Q: One glutamate on the target's helical face makes the starting nanobody's only salt bridge. The target is a tetratricopeptide repeat protein from Myroides, possibly a single domain: MDIKTQSDQNILEQKILNHNLAINHLELAIKYHFDASRYFENGDIDKAIECNAKAQDSTNKAVEYSSKIDHNHLSK

The starting nanobody is: QVQLVESGGGLVQPGGSLRLSCAASRSLADGYQVGWYRQAPGKERESVASHTQVGRTNYADSVKGRFTISRDNAKNTVYLQMNSLKPEDTAVYYCTTLDIERAEYSWGQGTQVTVSS

The predicted pose of the binder on its target:
């Protein structure tokens, strides 16, 4: 990465932040889908529905943060 | 806001080991990625290690196999075990947390690690 300005440094820091947020939300989405699947298998339908909603919410947040990475461009 | 206090830095010979500790002012059990950055004089701050909310660890290539990040949720403490230290590891080491809900980093004041014969 060729960092040439203070504006480039700020953009880089925001890309790093957004990547880390997306990573954590994707991992949560995986965890919640796993939990929902297990609750459905065990007949815990109310808990399964709750975990599925959390999985979908985490997936949406991951997409949101991932899209922010593409909006900012480094100089040059 | 999470307050972070690092300890365990110092002077060590090449090949030696240090364990850094980072005490947090609140529980890090849910909603936080934790990590360590370092900055040598005249250089950019760089990520050394991170530990995601669900437990995935990542390391800079220069420290893989030598450094290990961990956390003890019962003590609200983050650790960095540093083995096989090299002069190139000389830096101020910073503990960090990322509040995933608030999208906000917190930083400690740093602890100096000096690797010199």
């Amino acid at each position: 990465m060729d960092i040439k300005t203070q504006s480039d440094q700020n953009i880089l820091e925001q890309k790093i932040l957004n990547h880390n947020l997306a990573i954590n939300h994707l991992e949560l989405a995986i965890k919640y889908h796993f939990d929902a699947s297990r609750y459905f298998e065990n007949g815990d339908i109310d808990k399964a529905i709750e975990c599925n909603a959390k999985a979908q919410d985490s997936t949406n947040k991951a997409v949101e943060y991932s899209s922010k990475i593409d909006h900012n461009h480094l100089s040059k | 806001q999470v307050q972070l206090v690092e300890s365990g830095g110092g002077l060590v010979q090449p090949g030696g080991s240090l364990r850094l500790s980072c005490a947090a002012s609140r529980s890090l059990a849910d909603g936080y990625q934790v990590g360590w950055y370092r900055q040598a004089p005249g250089k950019e701050r760089e990520s050394v290690a991170s530990h995601t909310q669900v437990g995935r660890t990542n390391y800079a290539d220069s420290v893989k196999g030598r450094f290990t990040i961990s956390r003890d949720n019962a003590k609200n403490t983050v650790y960095l075990q540093m083995n096989s230290l090299k002069p190139e590891d000389t830096a101020v080491y910073y503990c960090t947390t990322l509040d995933i809900e608030r999208a906000e980093y917190s930083w400690g004041q740093g602890t100096q690690v000096t690797v010199s014969s």

How should I read the swaps?

A: Every structure and binding effect here is computed, not measured. Swaps are in the nanobody, and the residues they contact are the target's, including that glutamate, Glu27. Numbering is sequential along each chain, not an antibody scheme. The parent is the best design so far.

Q: Thr52 in CDR2 hydrogen-bonds to and packs against Glu27, while Leu98 in CDR3 rests on Leu17, Asn20 and Leu21. Does p.Thr52Ser/p.Leu98Val bind more strongly or weakly?

A: More weakly, by prediction. Ser52 keeps only the hydrogen bond, and Val98 just grazes the leucines. Although binder Ala103 gains Tyr65, the smaller side chains probably cost packing.

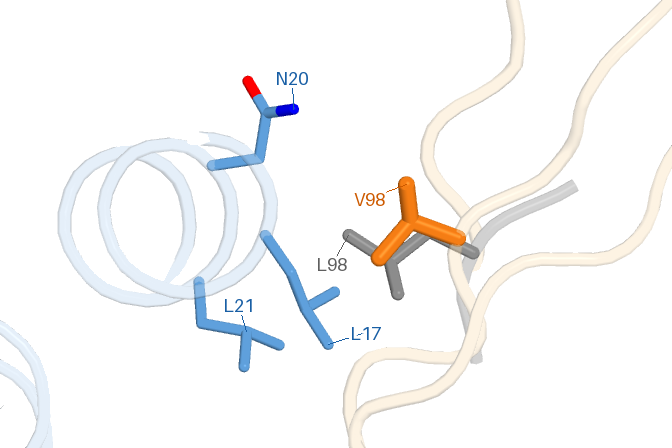
Swap p.Leu98Val beside target Leu17, Asn20 and Leu21, with the old side chain gray, the new orange and the target blue. Each close-up shows one of several predicted models, with close polar atoms joined by dashes; the text counts only contacts that most of the models share.

Q: Gln33 in CDR1 hydrogen-bonds to Asn20 and Asn24. Gln53 in CDR2 touches Leu28 and makes a backbone hydrogen bond with Asn24. Is p.Gln33Asn/p.Gln53Trp an upgrade?

A: No, a large predicted downgrade, with no reliable binding pose. Asparagine may fall short, or tryptophan may crowd the helix.

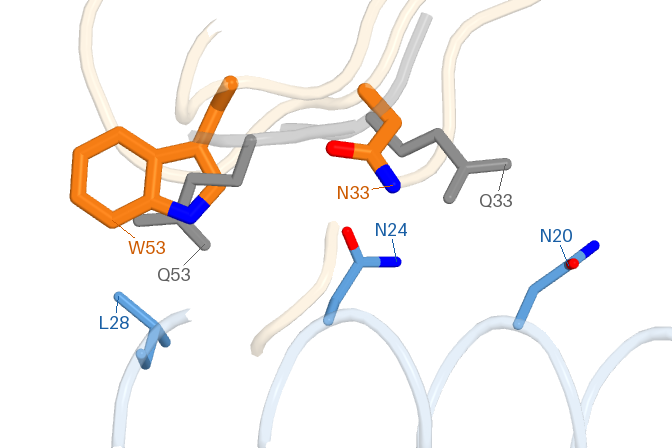
Swaps p.Gln33Asn/p.Gln53Trp near target Asn20, Asn24 and Leu28.

Q: Before I order p.Leu98Phe, at the Leu17, Asn20 and Leu21 patch, does it hurt binding?

A: Yes, predicted binding suffers badly, and no convincing pose emerges. A rigid ring probably cannot fit where leucine does.

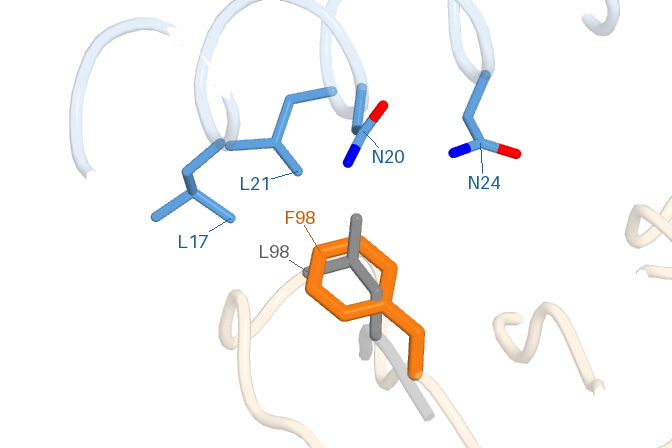
Swap p.Leu98Phe with target Leu17, Asn20, Leu21 and Asn24.

Q: Gln33 bridges Asn20 and Asn24, while Asn58 in CDR2 has no lasting contact. Is p.Gln33Glu/p.Asn58Tyr stronger or weaker?

A: Neither, it is modelled about on par, so the parent stays. Glu33 bonds only to Asn24, Tyr58 brushes Ile23 and Glu27, and binder Ile100 adds a backbone hydrogen bond with His25. Gains and losses may cancel.

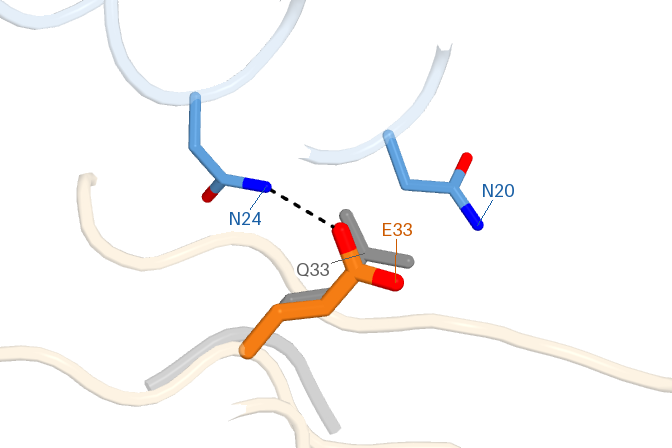
Swap p.Gln33Glu with target Asn20 and Asn24.

Q: Gln33 and Leu98 both lean on Asn20. Is p.Gln33Tyr/p.Leu98Tyr an upgrade?

A: No, a steep computed downgrade, without a dependable pose. Two rings may overfill this shared space.

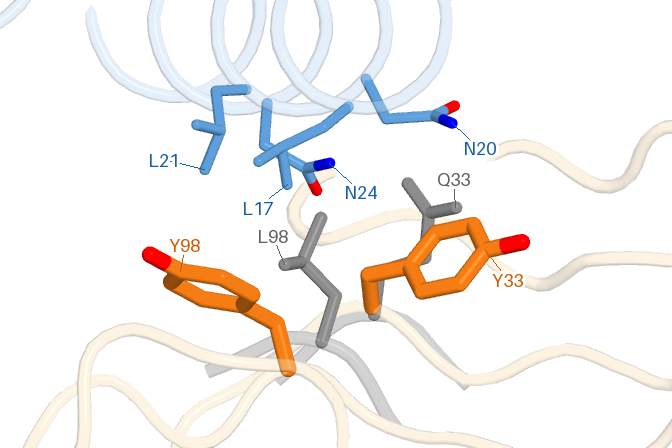
Swaps p.Gln33Tyr/p.Leu98Tyr laid onto the parent's pose, near target Asn20, Leu21 and Asn24.

Q: Ala103 in CDR3 sits against Leu21. Does p.Ala103Gly hurt?

A: No, it is predicted to help, and this mutant becomes the parent. Gly103 only skims Leu17 and Leu21, and binder Gln33 loses its Asn20 bond. However, binder Ile100 gains a backbone bond with His25, and binder Glu101 a salt bridge with Lys61. Glycine may let the loop resettle.

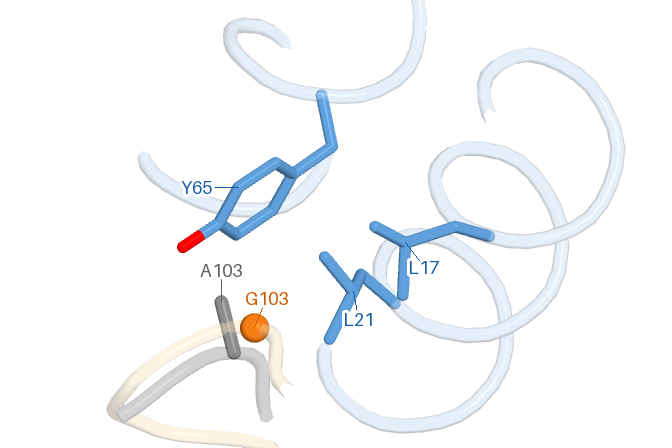
Swap p.Ala103Gly with target Leu17, Leu21 and Tyr65.

Q: Thr52 holds Glu27, while Tyr105 in CDR3 covers Leu17 and hydrogen-bonds to Asn20. Is p.Thr52Asn/p.Tyr105His stronger or weaker?

A: Much weaker, in the prediction. Asn52 keeps the bond without the packing, and His105 hardly reaches Leu17. Binder Gln53 loses its Asn24 bond and Leu98 leaves Asn20, suggesting a general loosening.

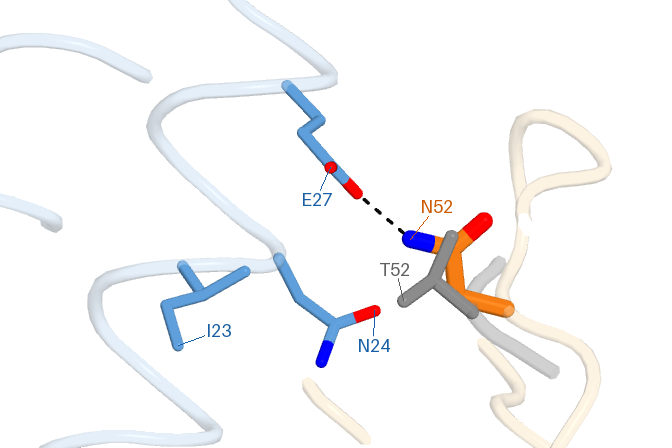
Swap p.Thr52Asn with target Ile23, Asn24 and Glu27.

Q: Is p.Thr52Met, at that same Glu27 contact, an upgrade?

A: No, a predicted downgrade. Met52 lies against Ile23 and Asn24, while binder Leu98 slips off Asn20. The new packing apparently fails to repay the lost Glu27 hydrogen bond.

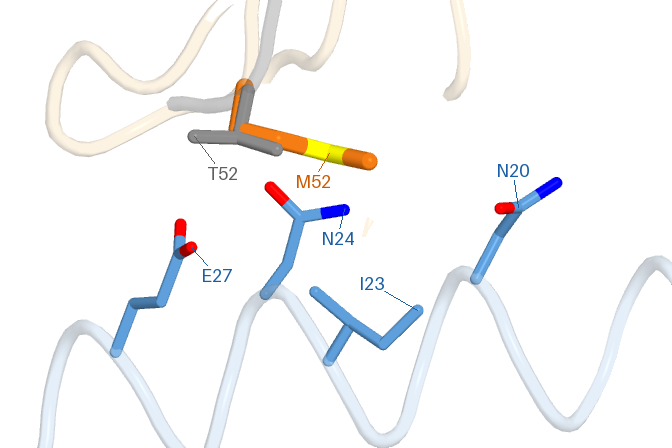
Swap p.Thr52Met with target Ile23, Asn24 and Glu27.

Q: Val54 in CDR2 rests on Glu27 and Leu28, and Leu98 on the Leu17 and Leu21 patch. Does p.Val54Leu/p.Leu98Arg hurt?

A: Yes, severely by computation, leaving no trustworthy pose. A charge among leucines is a plausible cause, though Leu54 may contribute.

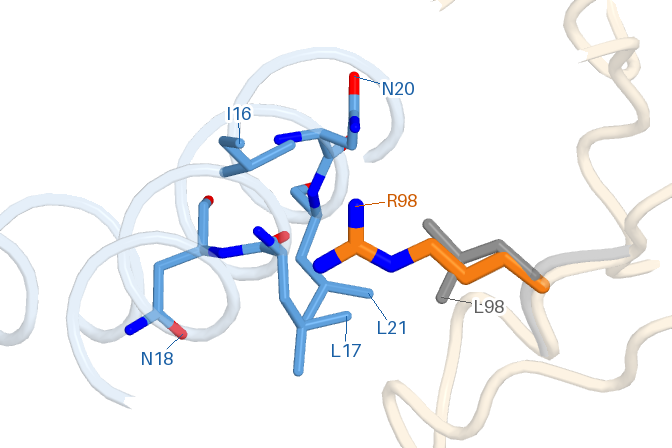
Swap p.Leu98Arg laid onto the parent's pose, near target Leu17, Asn20 and Leu21.

Q: Thr52 bonds to Glu27, and Gln53 contacts Asn24 and Leu28. Is p.Thr52Met/p.Gln53Val stronger or weaker?

A: Stronger, by prediction, making it the new parent. Met52 meets Asn24, though binder Leu98 leaves Asn20. Val53 keeps the backbone bond and packs against both Asn24 and Leu28. Since Met52 alone does worse on the same parent, valine makes the difference here, probably through compact hydrophobic packing.

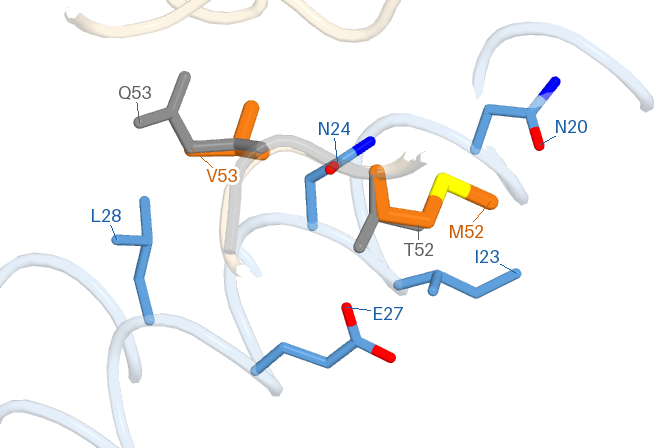
Swaps p.Thr52Met/p.Gln53Val with target Asn24, Glu27 and Leu28.

Q: Asp30 in CDR1 has no stable contact, and Gly103 skims Leu17 and Leu21. Is p.Asp30Gly/p.Gly103Ala an upgrade?

A: Yes, a predicted upgrade, and both swaps carry forward. Ala103 settles on Leu21 again, binder Leu98 regains Asn20, and Gly30 makes no steady contact. Alanine loses to glycine earlier, so either the context matters or Gly30 helps indirectly.

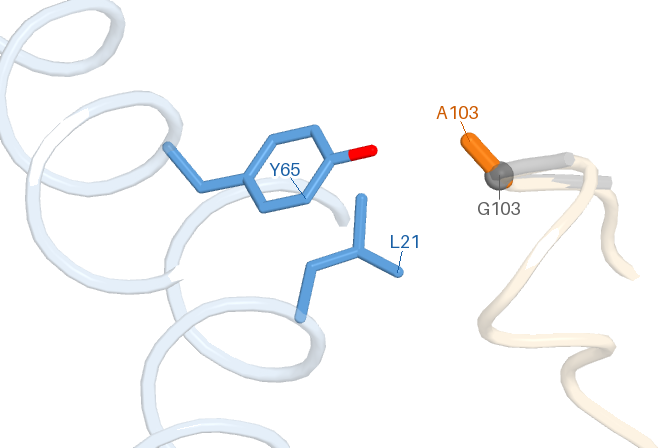
Swap p.Gly103Ala with target Leu21 and Tyr65.

Q: Gln33 bonds to Asn20 and Asn24, next to Leu98 on its leucine patch. Before I order p.Gln33Glu/p.Leu98Tyr, does it hurt?

A: Yes, modelled binding falls sharply, with no credible pose. Glu33 is tolerated in an earlier mutant, so suspicion falls on the ring at 98.

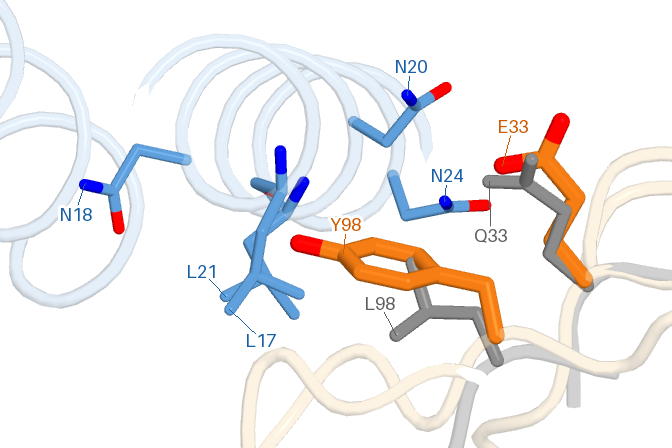
Swaps p.Gln33Glu/p.Leu98Tyr laid onto the parent's pose, near target Asn20, Leu21 and Asn24.

Q: Glu101 in CDR3 forms a salt bridge with Lys61. Is p.Glu101Asp stronger or weaker?

A: Neither, it is predicted about level, and the parent stays. The shorter Asp101 loses the bridge, which suggests that it adds little.

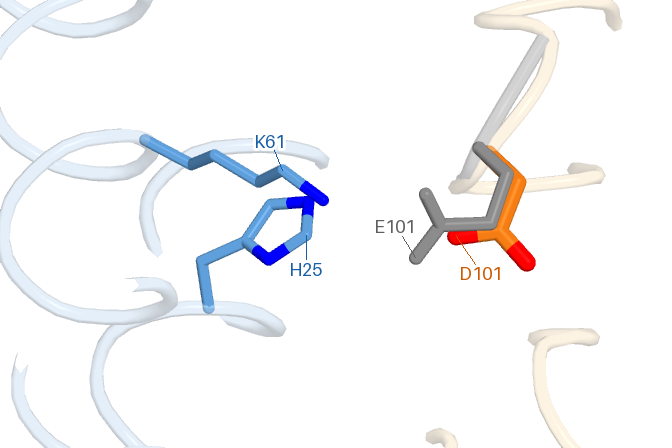
Swap p.Glu101Asp with target His25 and Lys61.

Q: Glu104 in CDR3 has no steady partner. Is p.Glu104Arg an upgrade?

A: No, a computed sideways move, and it is not kept. Arg104 finds no partner either, so charge here seems unimportant. Binder Val54 loses a contact with Lys31 at no evident cost.

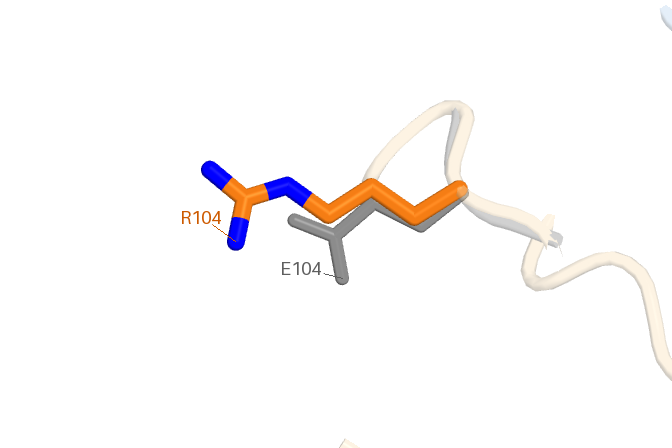
Swap p.Glu104Arg, with no target residue close enough to draw.

Q: In this parent Met52 rests on Ile23, and Tyr105 engages Leu17 and Asn20. Does p.Met52Asn/p.Tyr105Leu hurt?

A: Yes, predicted binding suffers. Asn52 only brushes Ile23, Asn24 and Glu27, Leu105 loses touch, and binder Gln33 stops packing on Asn20. Leucine lacks tyrosine's reach and hydroxyl, but either swap could be responsible.

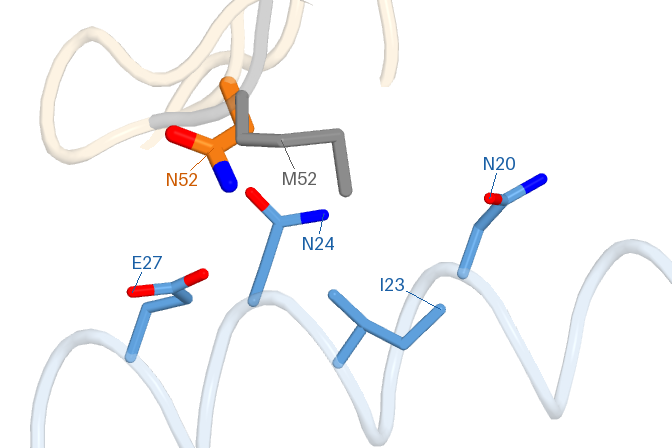
Swap p.Met52Asn with target Ile23, Asn24 and Glu27.

Q: Gln33 spans Asn20 and Asn24, and Leu98 covers Leu17, Asn20 and Leu21. Is p.Gln33Ser/p.Leu98Met stronger or weaker?

A: Far weaker, as modelled. Ser33 scarcely meets Asn24, Met98 misses Leu17, and binder Met52 leaves Ile23. Serine is probably too short to bridge the asparagines, and methionine may fit less snugly.

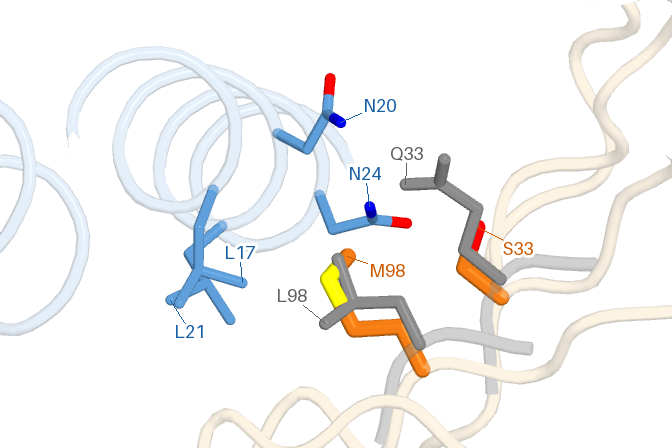
Swaps p.Gln33Ser/p.Leu98Met with target Leu17, Asn20, Leu21 and Asn24.

Q: Val54 now touches Glu27, Leu28 and Lys31. Is p.Val54Tyr an upgrade?

A: No, a predicted downgrade. Tyr54 retains only Lys31, likely because the ring cannot tuck in as valine does.

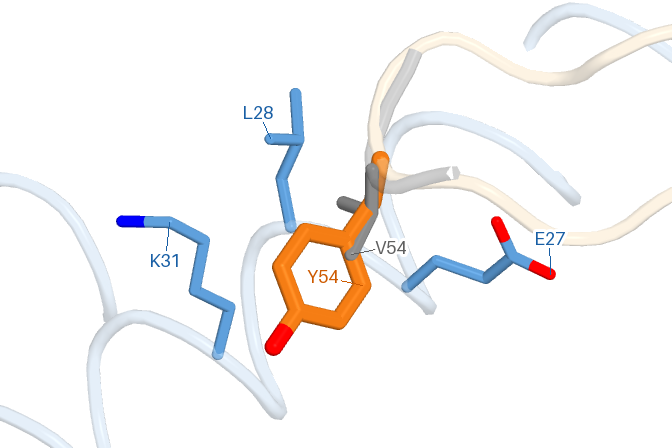
Swap p.Val54Tyr with target Glu27, Leu28 and Lys31.

Q: Met52 lies against Ile23. Does p.Met52Ile hurt?

A: Yes, computed binding suffers. Ile52 packs on Ile23, Asn24 and Glu27, so the broader contact does not explain the loss.

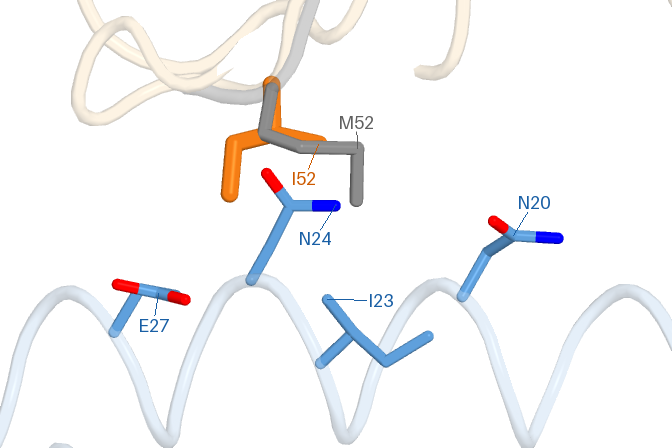
Swap p.Met52Ile with target Ile23, Asn24 and Glu27.

Q: Which design comes out best?

A: The one carrying p.Asp30Gly/p.Thr52Met/p.Gln53Val. It is predicted to bind far better than the start, with moderate confidence in its interface: QVQLVESGGGLVQPGGSLRLSCAASRSLAGGYQVGWYRQAPGKERESVASHMVVGRTNYADSVKGRFTISRDNAKNTVYLQMNSLKPEDTAVYYCTTLDIERAEYSWGQGTQVTVSS

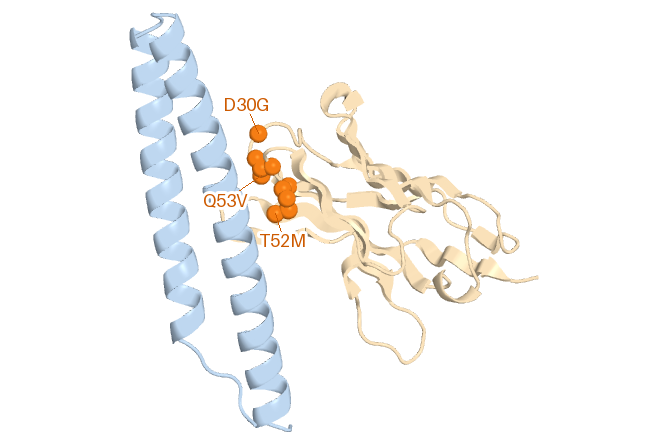
The final complex, with the target pale blue, the nanobody pale orange and side chains that differ from the start as orange spheres.

Q: What does this target want from a binder?

A: The predictions favor compact hydrophobic side chains along its helix: binder Leu98 on Leu17 and Leu21, and Val53 and Val54 around Leu28. Met52 is favored in company with Val53, not by itself. The best design also keeps Ile100 against Leu21 and His25, and Arg56 paired with Glu27, though neither is swapped.

The target's Asn20 and Asn24 seem to suit long polar partners, supplied by binder Gln33 and Tyr105, although these only change alongside other swaps. Binder positions 101 and 104 look tolerant. The predictions argue against rings at 54 and especially 98, and every mutant that replaces Leu98 fares worse.